Q: The target is a DUF6471 domain-containing protein from Alteromonadaceae.

Target sequence: MDRNQWRMAVQRIVRSEMSIRGVKYQGLSDRLAEVGIDQTADNLRNKVNKGILGADLLLQILFVLNARALSVETIASVLDEHE

Starting minibinder: SEETRRRILAEYQRKVEELAEETRQADEEVERNAPSPGEAERQLPPVGLSALRHYNRLMAERDAALAAQ

Here is the predicted structure of the unmutated complex.
């Protein structure tokens, strides 16, 4: 898996989890602020869309979305289908 | 109880924050120490995947603790 494939997978995961939970970027920003993480909605949207979201922030996003059961196999399958 | 639930959630919040910081440091180490740009590109996704596996274990542990209260 190269860095572009990783960035695309992360983008898809975050957007999918937000959609499932009905959370938009302002709502995501609000949830992160509740746990002490300062990220504006515009910054979050920019990082997700440009693929500059670090794995550390990814974990925090998944946590505040109460996302479970992310599997390495699921991520790998998404990237394989992309090819 | 609600107090116990809140303590469990706070404990796992700290664990996820700690994992996130460790992951950030691991990413920086890869970028700093990789012998070539191509090697950095190959080493960063495994760091992220390892972090996601650890995160999944933490969430499973949290859910088990919540169910046991």
């Amino acid at each position: 898996m190269d860095r572009n494939q990783w960035r695309m997978a992360v983008q898809r995961i975050v957007r999918s989890e937000m959609s499932i939970r009905g959370v938009k970027y302002q709502g995501l920003s609000d949830r992160l602020a509740e746990v002490g993480i300062d990220q504006t909605a515009d910054n979050l949207r920019n990082k997700v869309n440009k693929g500059i979201l670090g794995a550390d922030l990814l974990l925090q996003i998944l946590f505040v979305l109460n996302a479970r059961a992310l599997s390495v196999e699921t991520i790998a399958s998404v990237l394989d289908e992309h090819e | 109880s609600e107090e116990t639930r809140r303590r469990i959630l706070a404990e796992y919040q700290r664990k996820v924050e700690e994992l996130a910081e460790e992951t950030r440091q691991a990413d920086e180490e890869v970028e700093r120490n990789a012998p070539s740009p191509g090697e950095a590109e190959r080493q960063l996704p495994p760091v992220g995947l390892s972090a996601l596996r650890h995160y999944n274990r933490l969430m499973a542990e949290r859910d088990a603790a919540l169910a046991a209260q």

A: All structures and binding outcomes here are computed, not measured.

Q: Is mutating the binder with Glu18Arg and Asp63Glu predicted to gain affinity?

A: No, predicted affinity falls sharply. Glu18 has no steady target contact, while Asp63 forms a salt bridge with the target's Arg68. Glutamate keeps that charge but reaches farther, which may spoil the pairing. The design has no reliable pose, so neither mutation can be singled out.

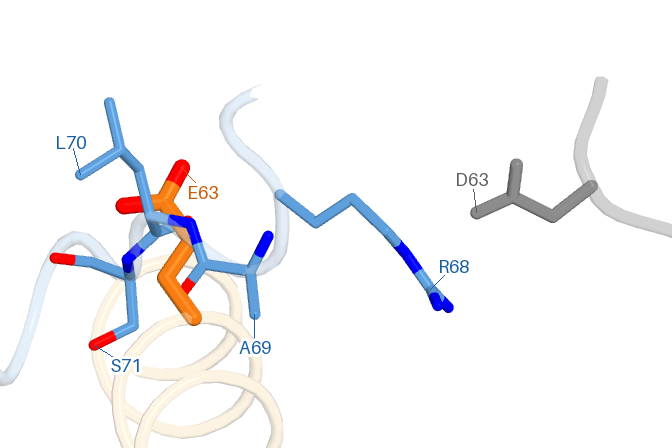
Asp63Glu, overlaid on the earlier pose near Arg68 and Ala69, with the old side chain gray, the new one orange and target residues blue. Throughout, dashed lines are the polar contacts of just the one model drawn; the description keeps to bonds found in a majority of the models.

Q: Does Asn56Ser with Asp63Glu improve or regress in modelled binding?

A: It regresses badly, again without a dependable pose. Asn56 normally rests against the target's Ala69, and serine is shorter. Both losses share Asp63Glu, which casts suspicion on it without proving the case.

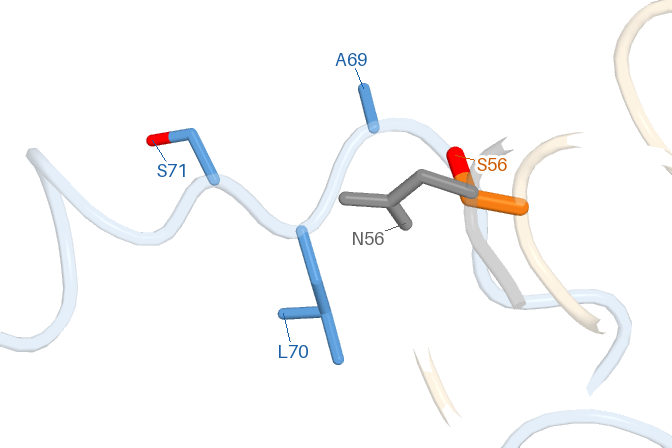
Asn56Ser, overlaid on the earlier pose near the target's Ala69, Leu70 and Ser71.

Q: Would you expect a binding gain or loss from Val16Phe and Ala20Val?

A: Seemingly a gain. On the first helix, Val16 touches only the target's Phe63, whereas Phe16 also reaches Leu59 and Gln60. Val20 keeps alanine's contacts with the target's Asp56 and Gln60 and adds Leu59. The larger nonpolar side chains probably cover this helical surface better. This becomes the running best.

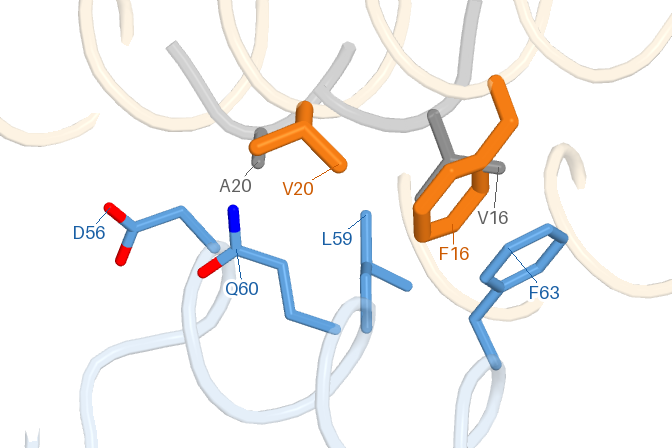
Ala20Val and Val16Phe beside the target's Asp56, Leu59, Gln60 and Phe63.

Q: Do Ala51Lys and Tyr55Asn raise predicted affinity?

A: No, they cut it steeply, and the binder's placement becomes uncertain. On the second helix, Ala51 sits against the target's Leu59. Tyr55 lies across the target's Leu59, Leu62 and Phe63 and hydrogen-bonds to the backbone of Leu62 and Ala67. Adding a charge and removing the ring both seem ill suited to this hydrophobic patch.

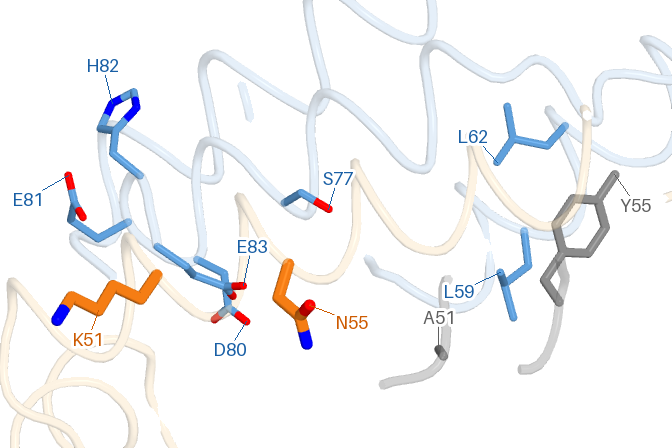
Tyr55Asn and Ala51Lys, overlaid on the earlier pose near the target's Leu59 and Leu62.

Q: Is Thr23Ala with Asp27Glu a modelled improvement or regression over the running best?

A: An improvement. Ala23 only grazes the target's Ala55, where threonine packed. The longer Glu27, though, reaches the target's Gly54 and Ala55 and hydrogen-bonds to the Ala55 backbone. That may explain the gain, even with the target's like-charged Asp56 still nearby. Both mutations carry forward.

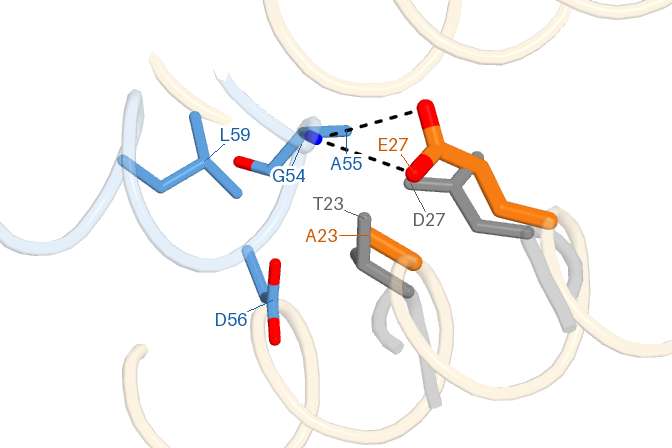
Asp27Glu and Thr23Ala beside the target's Gly54, Ala55, Asp56 and Leu59.

Q: Are Gln13Leu and Asn56Val a predicted gain or loss?

A: Seemingly a heavy loss, with no trustworthy pose. Gln13 leans on the target's Phe63, and Asn56 now hydrogen-bonds to the backbone of the target's Leu70. Valine's side chain cannot make that bond, which may contribute.

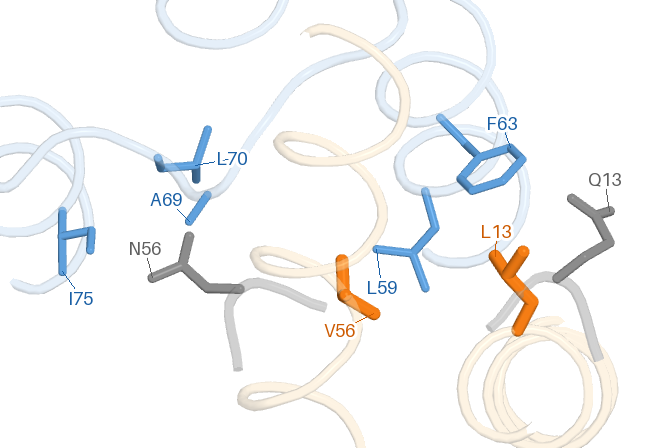
Asn56Val and Gln13Leu, overlaid on the earlier pose near the target's Phe63, Ala69 and Leu70.

Q: Is affinity predicted to rise with Phe16Leu and Leu49Phe?

A: No, it drops. Leu16 holds the target's Phe63 but lets go of Leu59 and Gln60. Phe49 keeps leucine's contact with the target's Trp6 and adds Met1, Ile75 and Leu79. Either the loss at position 16 outweighs this, or the new ring fits poorly.

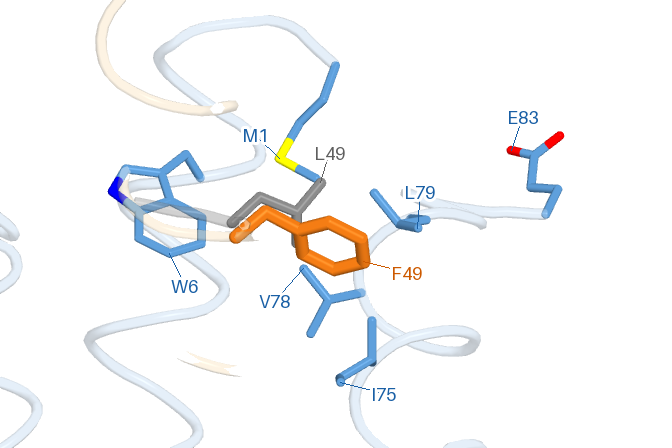
Leu49Phe beside the target's Met1, Trp6, Ile75 and Leu79.

Q: In modelled binding, are Gln13Tyr and Asn56Asp a step forward or back?

A: A long step back, leaving no convincing pose. Tyrosine adds bulk beside the target's Phe63. Aspartate resembles asparagine in shape but cannot donate a hydrogen bond to the target's Leu70 backbone, and its charge may be costly to bury. Either could be responsible.

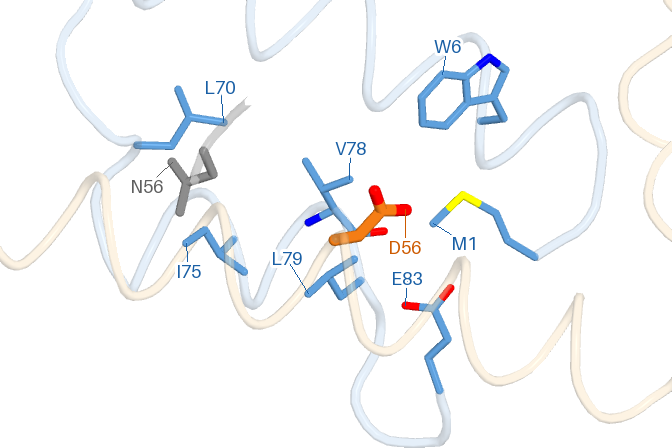
Asn56Asp, overlaid on the earlier pose near the target's Trp6, Leu70 and Ile75.

Q: What do you expect of Val20Ala with Pro45Phe, a gain or a loss?

A: Seemingly a large loss. Ala20 only brushes the target's Asp56, Leu59 and Gln60, where valine fitted closely. Phe45 keeps proline's contact with the target's Trp6 but trades Arg3 for Met1, and the binder's Leu49 loses Trp6. Packing probably suffers on both helices.

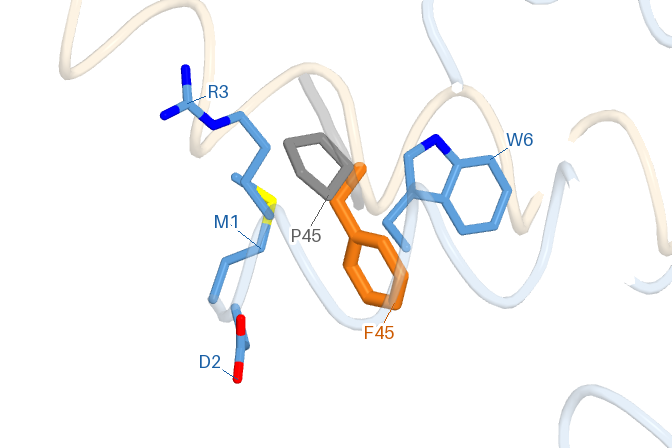
Pro45Phe beside the target's Met1, Arg3 and Trp6.

Q: Do Val20His and Asp63Tyr increase predicted affinity?

A: No, they reduce it greatly, and no clear pose emerges. Histidine puts a larger, polar ring where valine meets the target's Leu59. Tyrosine removes the negative charge near the target's Arg68, though Asp63 makes only glancing contact there in the running best.

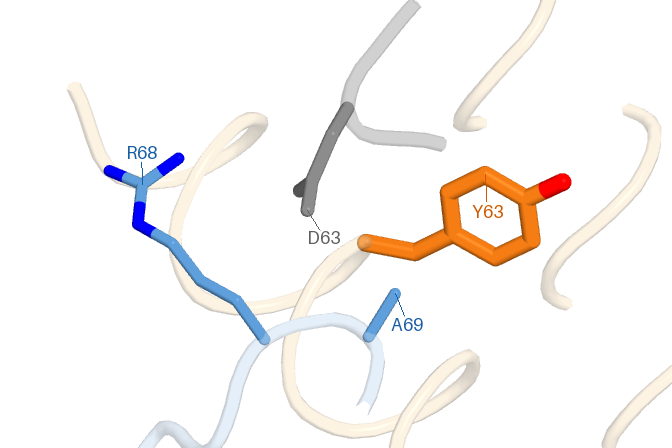
Asp63Tyr, overlaid on the earlier pose near the target's Arg68 and Ala69.

Q: Is Glu27Asp with Asn56Ser a modelled improvement or regression?

A: Neither; it performs on par, so the running best stays. Asp27 keeps the hydrogen bond to the target's Ala55 but loses the packing. Ser56 bonds to the target's Ala69 backbone instead of Leu70, and the second helix picks up contacts with the target's Val72 and Ala76 while losing some with Arg3 and Trp6. Serine's tolerance here adds to the suspicion around Asp63Glu, though the background differs.

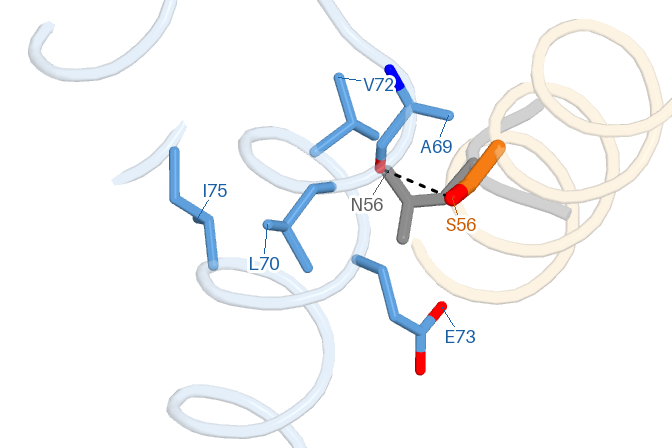
Asn56Ser beside the target's Ala69, Leu70, Val72 and Glu73.

Q: Would you expect Arg53Lys and Asp63Ile to help or hurt binding?

A: They seemingly hurt a great deal, leaving the pose unresolved. Arg53 has no lasting target contact, and lysine preserves its charge. That makes the lost acid near the target's Arg68 the likelier cause, although so light a contact hardly explains the size of the drop.

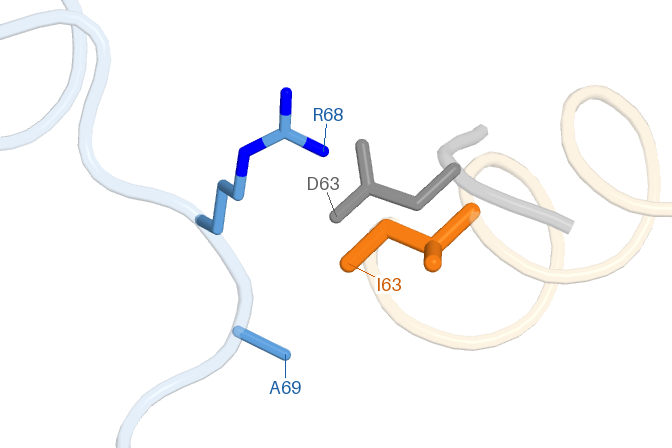
Asp63Ile, overlaid on the earlier pose near the target's Arg68 and Ala69.

Q: Are Phe16Val and Glu27Asp predicted to gain affinity?

A: No, they reduce it. Val16 retains only the target's Phe63, and Asp27 keeps its hydrogen bond but no longer packs against the target's Gly54 and Ala55. Shortening both probably loosens the first helix, despite a new salt bridge between the binder's Glu41 and the target's Arg7.

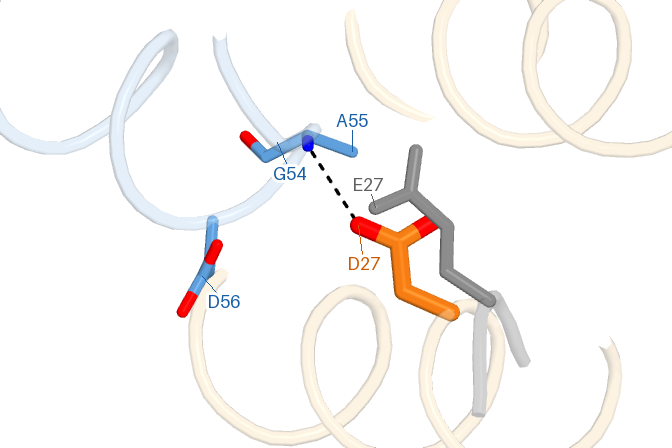
Glu27Asp beside the target's Gly54, Ala55 and Asp56.

Q: Does Phe16Ile with Ala23Ser improve or regress in the models?

A: Neither; it is about level and is not kept. Ser23, like alanine, scarcely meets the target. Ile16 gives up the target's Leu59 and Gln60 just as leucine and valine did, so those contacts alone cannot explain the outcomes. New hydrogen bonds from the binder's Tyr55 and Asn56 to the target backbone may compensate.

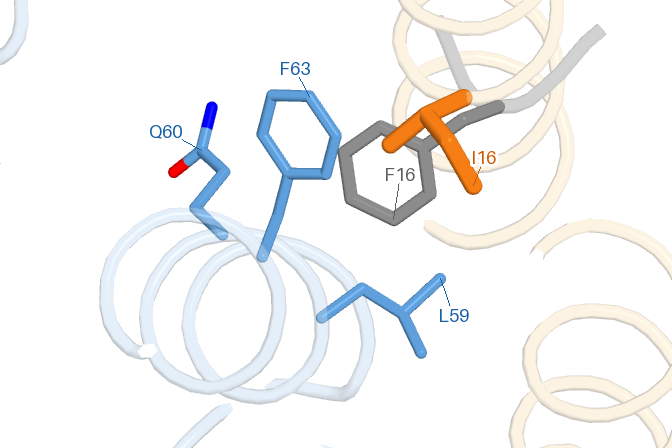
Phe16Ile beside the target's Leu59, Gln60 and Phe63.

Q: Are Val47Ile and Arg62Met a predicted gain or loss?

A: Seemingly a gain, and the new running best. Position 47 makes no steady contact either way, and position 62 merely shifts from skimming the target's Phe63 to skimming Arg68, so direct contacts explain little. Removing a positive charge near that arginine may help. Elsewhere, the binder's Met59 now reaches the target's Arg68, and its Arg53 reaches the target's Val72.

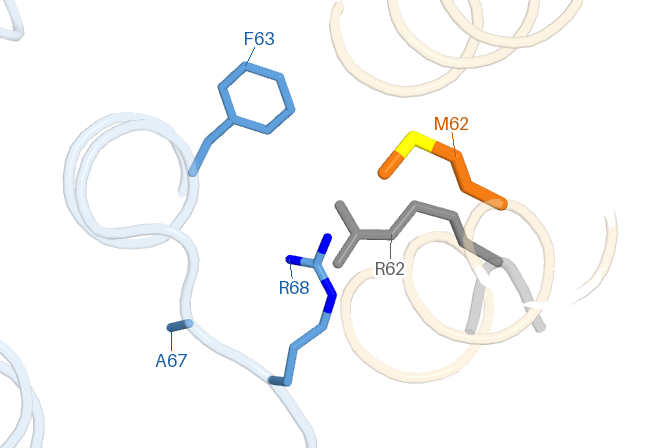
Arg62Met beside the target's Phe63, Ala67 and Arg68.

Q: Do Glu41Leu and Leu49Asp raise predicted affinity?

A: No, they lower it. Leu41 meets the target's Arg3 as glutamate did, without the complementary charge. In the running best, Leu49 nestles against the target's Val72, Ile75 and Ala76, whereas Asp49 only grazes Trp6. A short, charged side chain probably suits that nonpolar surface poorly.

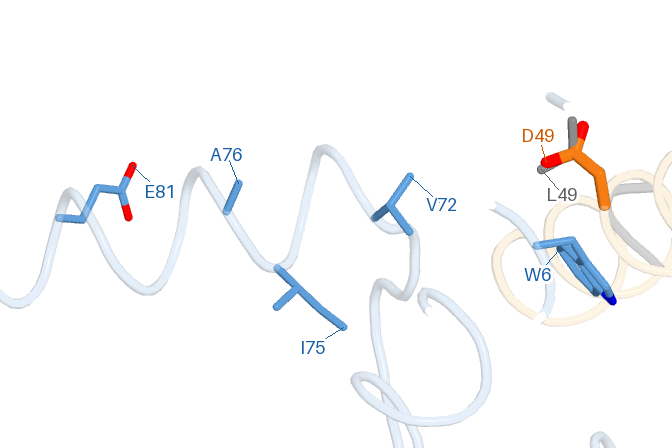
Leu49Asp beside the target's Trp6, Val72, Ile75 and Ala76.

Q: Is Glu27Gln with Leu49Ala a modelled improvement or regression?

A: A regression. Gln27 keeps the bond to the target's Ala55 and replaces the like-charge encounter with Asp56 by a hydrogen bond, which looks favorable. Ala49, however, loses all steady contact with the target, making it the likelier cause.

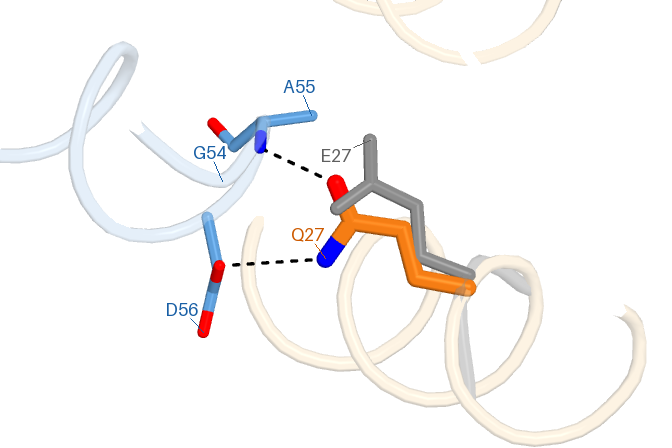
Glu27Gln beside the target's Gly54, Ala55 and Asp56.

Q: Do you expect a gain or loss from Glu27Tyr and Met59Phe?

A: Seemingly a loss. Tyr27 hydrogen-bonds to the target's Trp6 instead of the Ala55 backbone, and Phe59 touches the target's Phe63 and Arg68 as methionine did. The binder's Gln13 loses the target's Phe63, and Phe16 loses Gln60, suggesting that the added bulk unsettles the first helix.

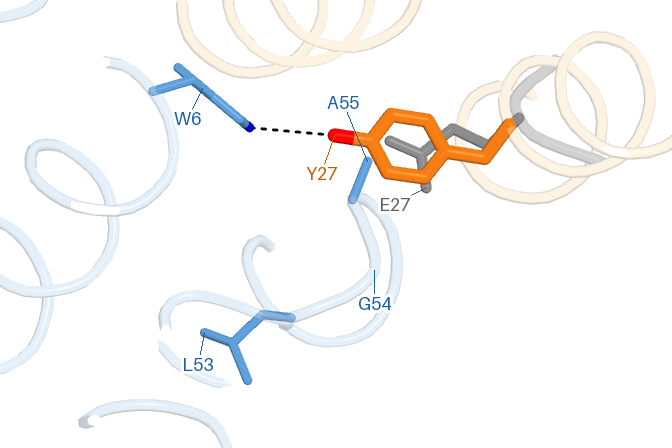
Glu27Tyr beside the target's Trp6, Gly54 and Ala55.

Q: Is affinity predicted to improve with Ala23Gly and Leu49Ile?

A: No, it is essentially unchanged, and the running best stays. Position 23 remains marginal, next to the target's Ala55. Ile49 preserves leucine's contacts with the target's Val72, Ile75 and Ala76 and adds Trp6 and Leu79, so a similarly sized hydrophobic side chain seems to serve.

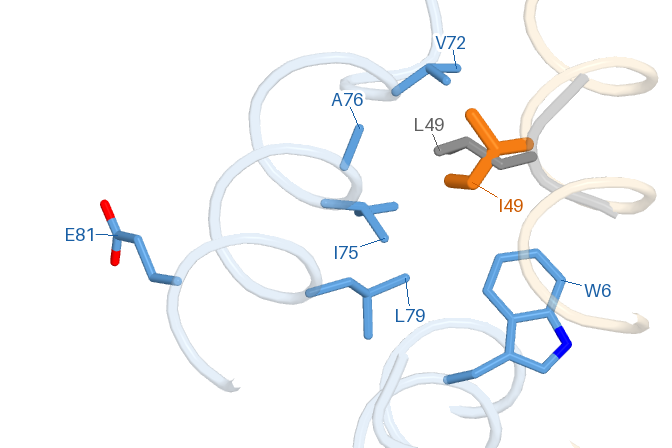
Leu49Ile beside the target's Trp6, Val72, Ile75, Ala76 and Leu79.

Q: Which design is best overall?

A: The one carrying Val16Phe, Ala20Val, Thr23Ala, Asp27Glu, Val47Ile and Arg62Met. It has a confidently modelled interface and is predicted to bind far better than the start.

Final sequence: SEETRRRILAEYQRKFEELVEEARQAEEEVERNAPSPGEAERQLPPIGLSALRHYNRLMAEMDAALAAQ

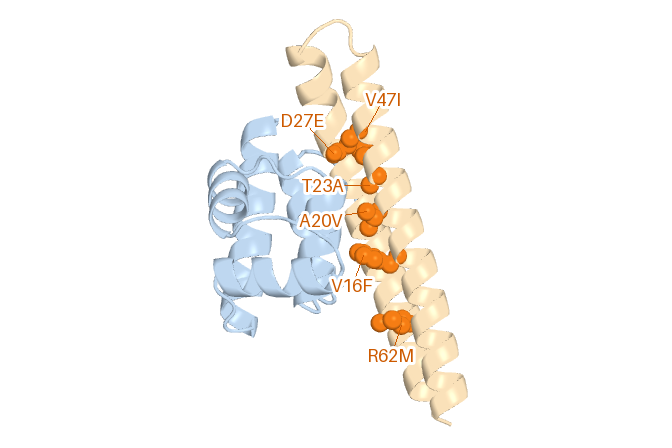
The whole final complex, with the target pale blue, the binder pale orange and side chains that differ from the start as orange spheres.

Q: What does this target want from a binder?

A: The predictions favor nonpolar coverage of the target's Leu59 and Phe63: phenylalanine or perhaps isoleucine at binder position 16, valine at 20, alanine at 51 and tyrosine at 55, which also bonds to the target backbone. They favor leucine or isoleucine at 49 against the target's Val72, Ile75 and Ala76, and keeping Pro45 by the target's Trp6.

Among polar contacts, they favor Glu27 bonding to the target's Ala55 backbone, a hydrogen-bond donor such as asparagine or serine at 56, and aspartate at 63 facing the target's Arg68. Position 23 can stay small, and methionine is tentatively preferred to arginine at 62.

They argue against replacing Asp63 or Gln13, shrinking residues 20, 49 or 55, and putting charge against the hydrophobic patches. Because the mutations come in pairs, each single-position preference remains an inference.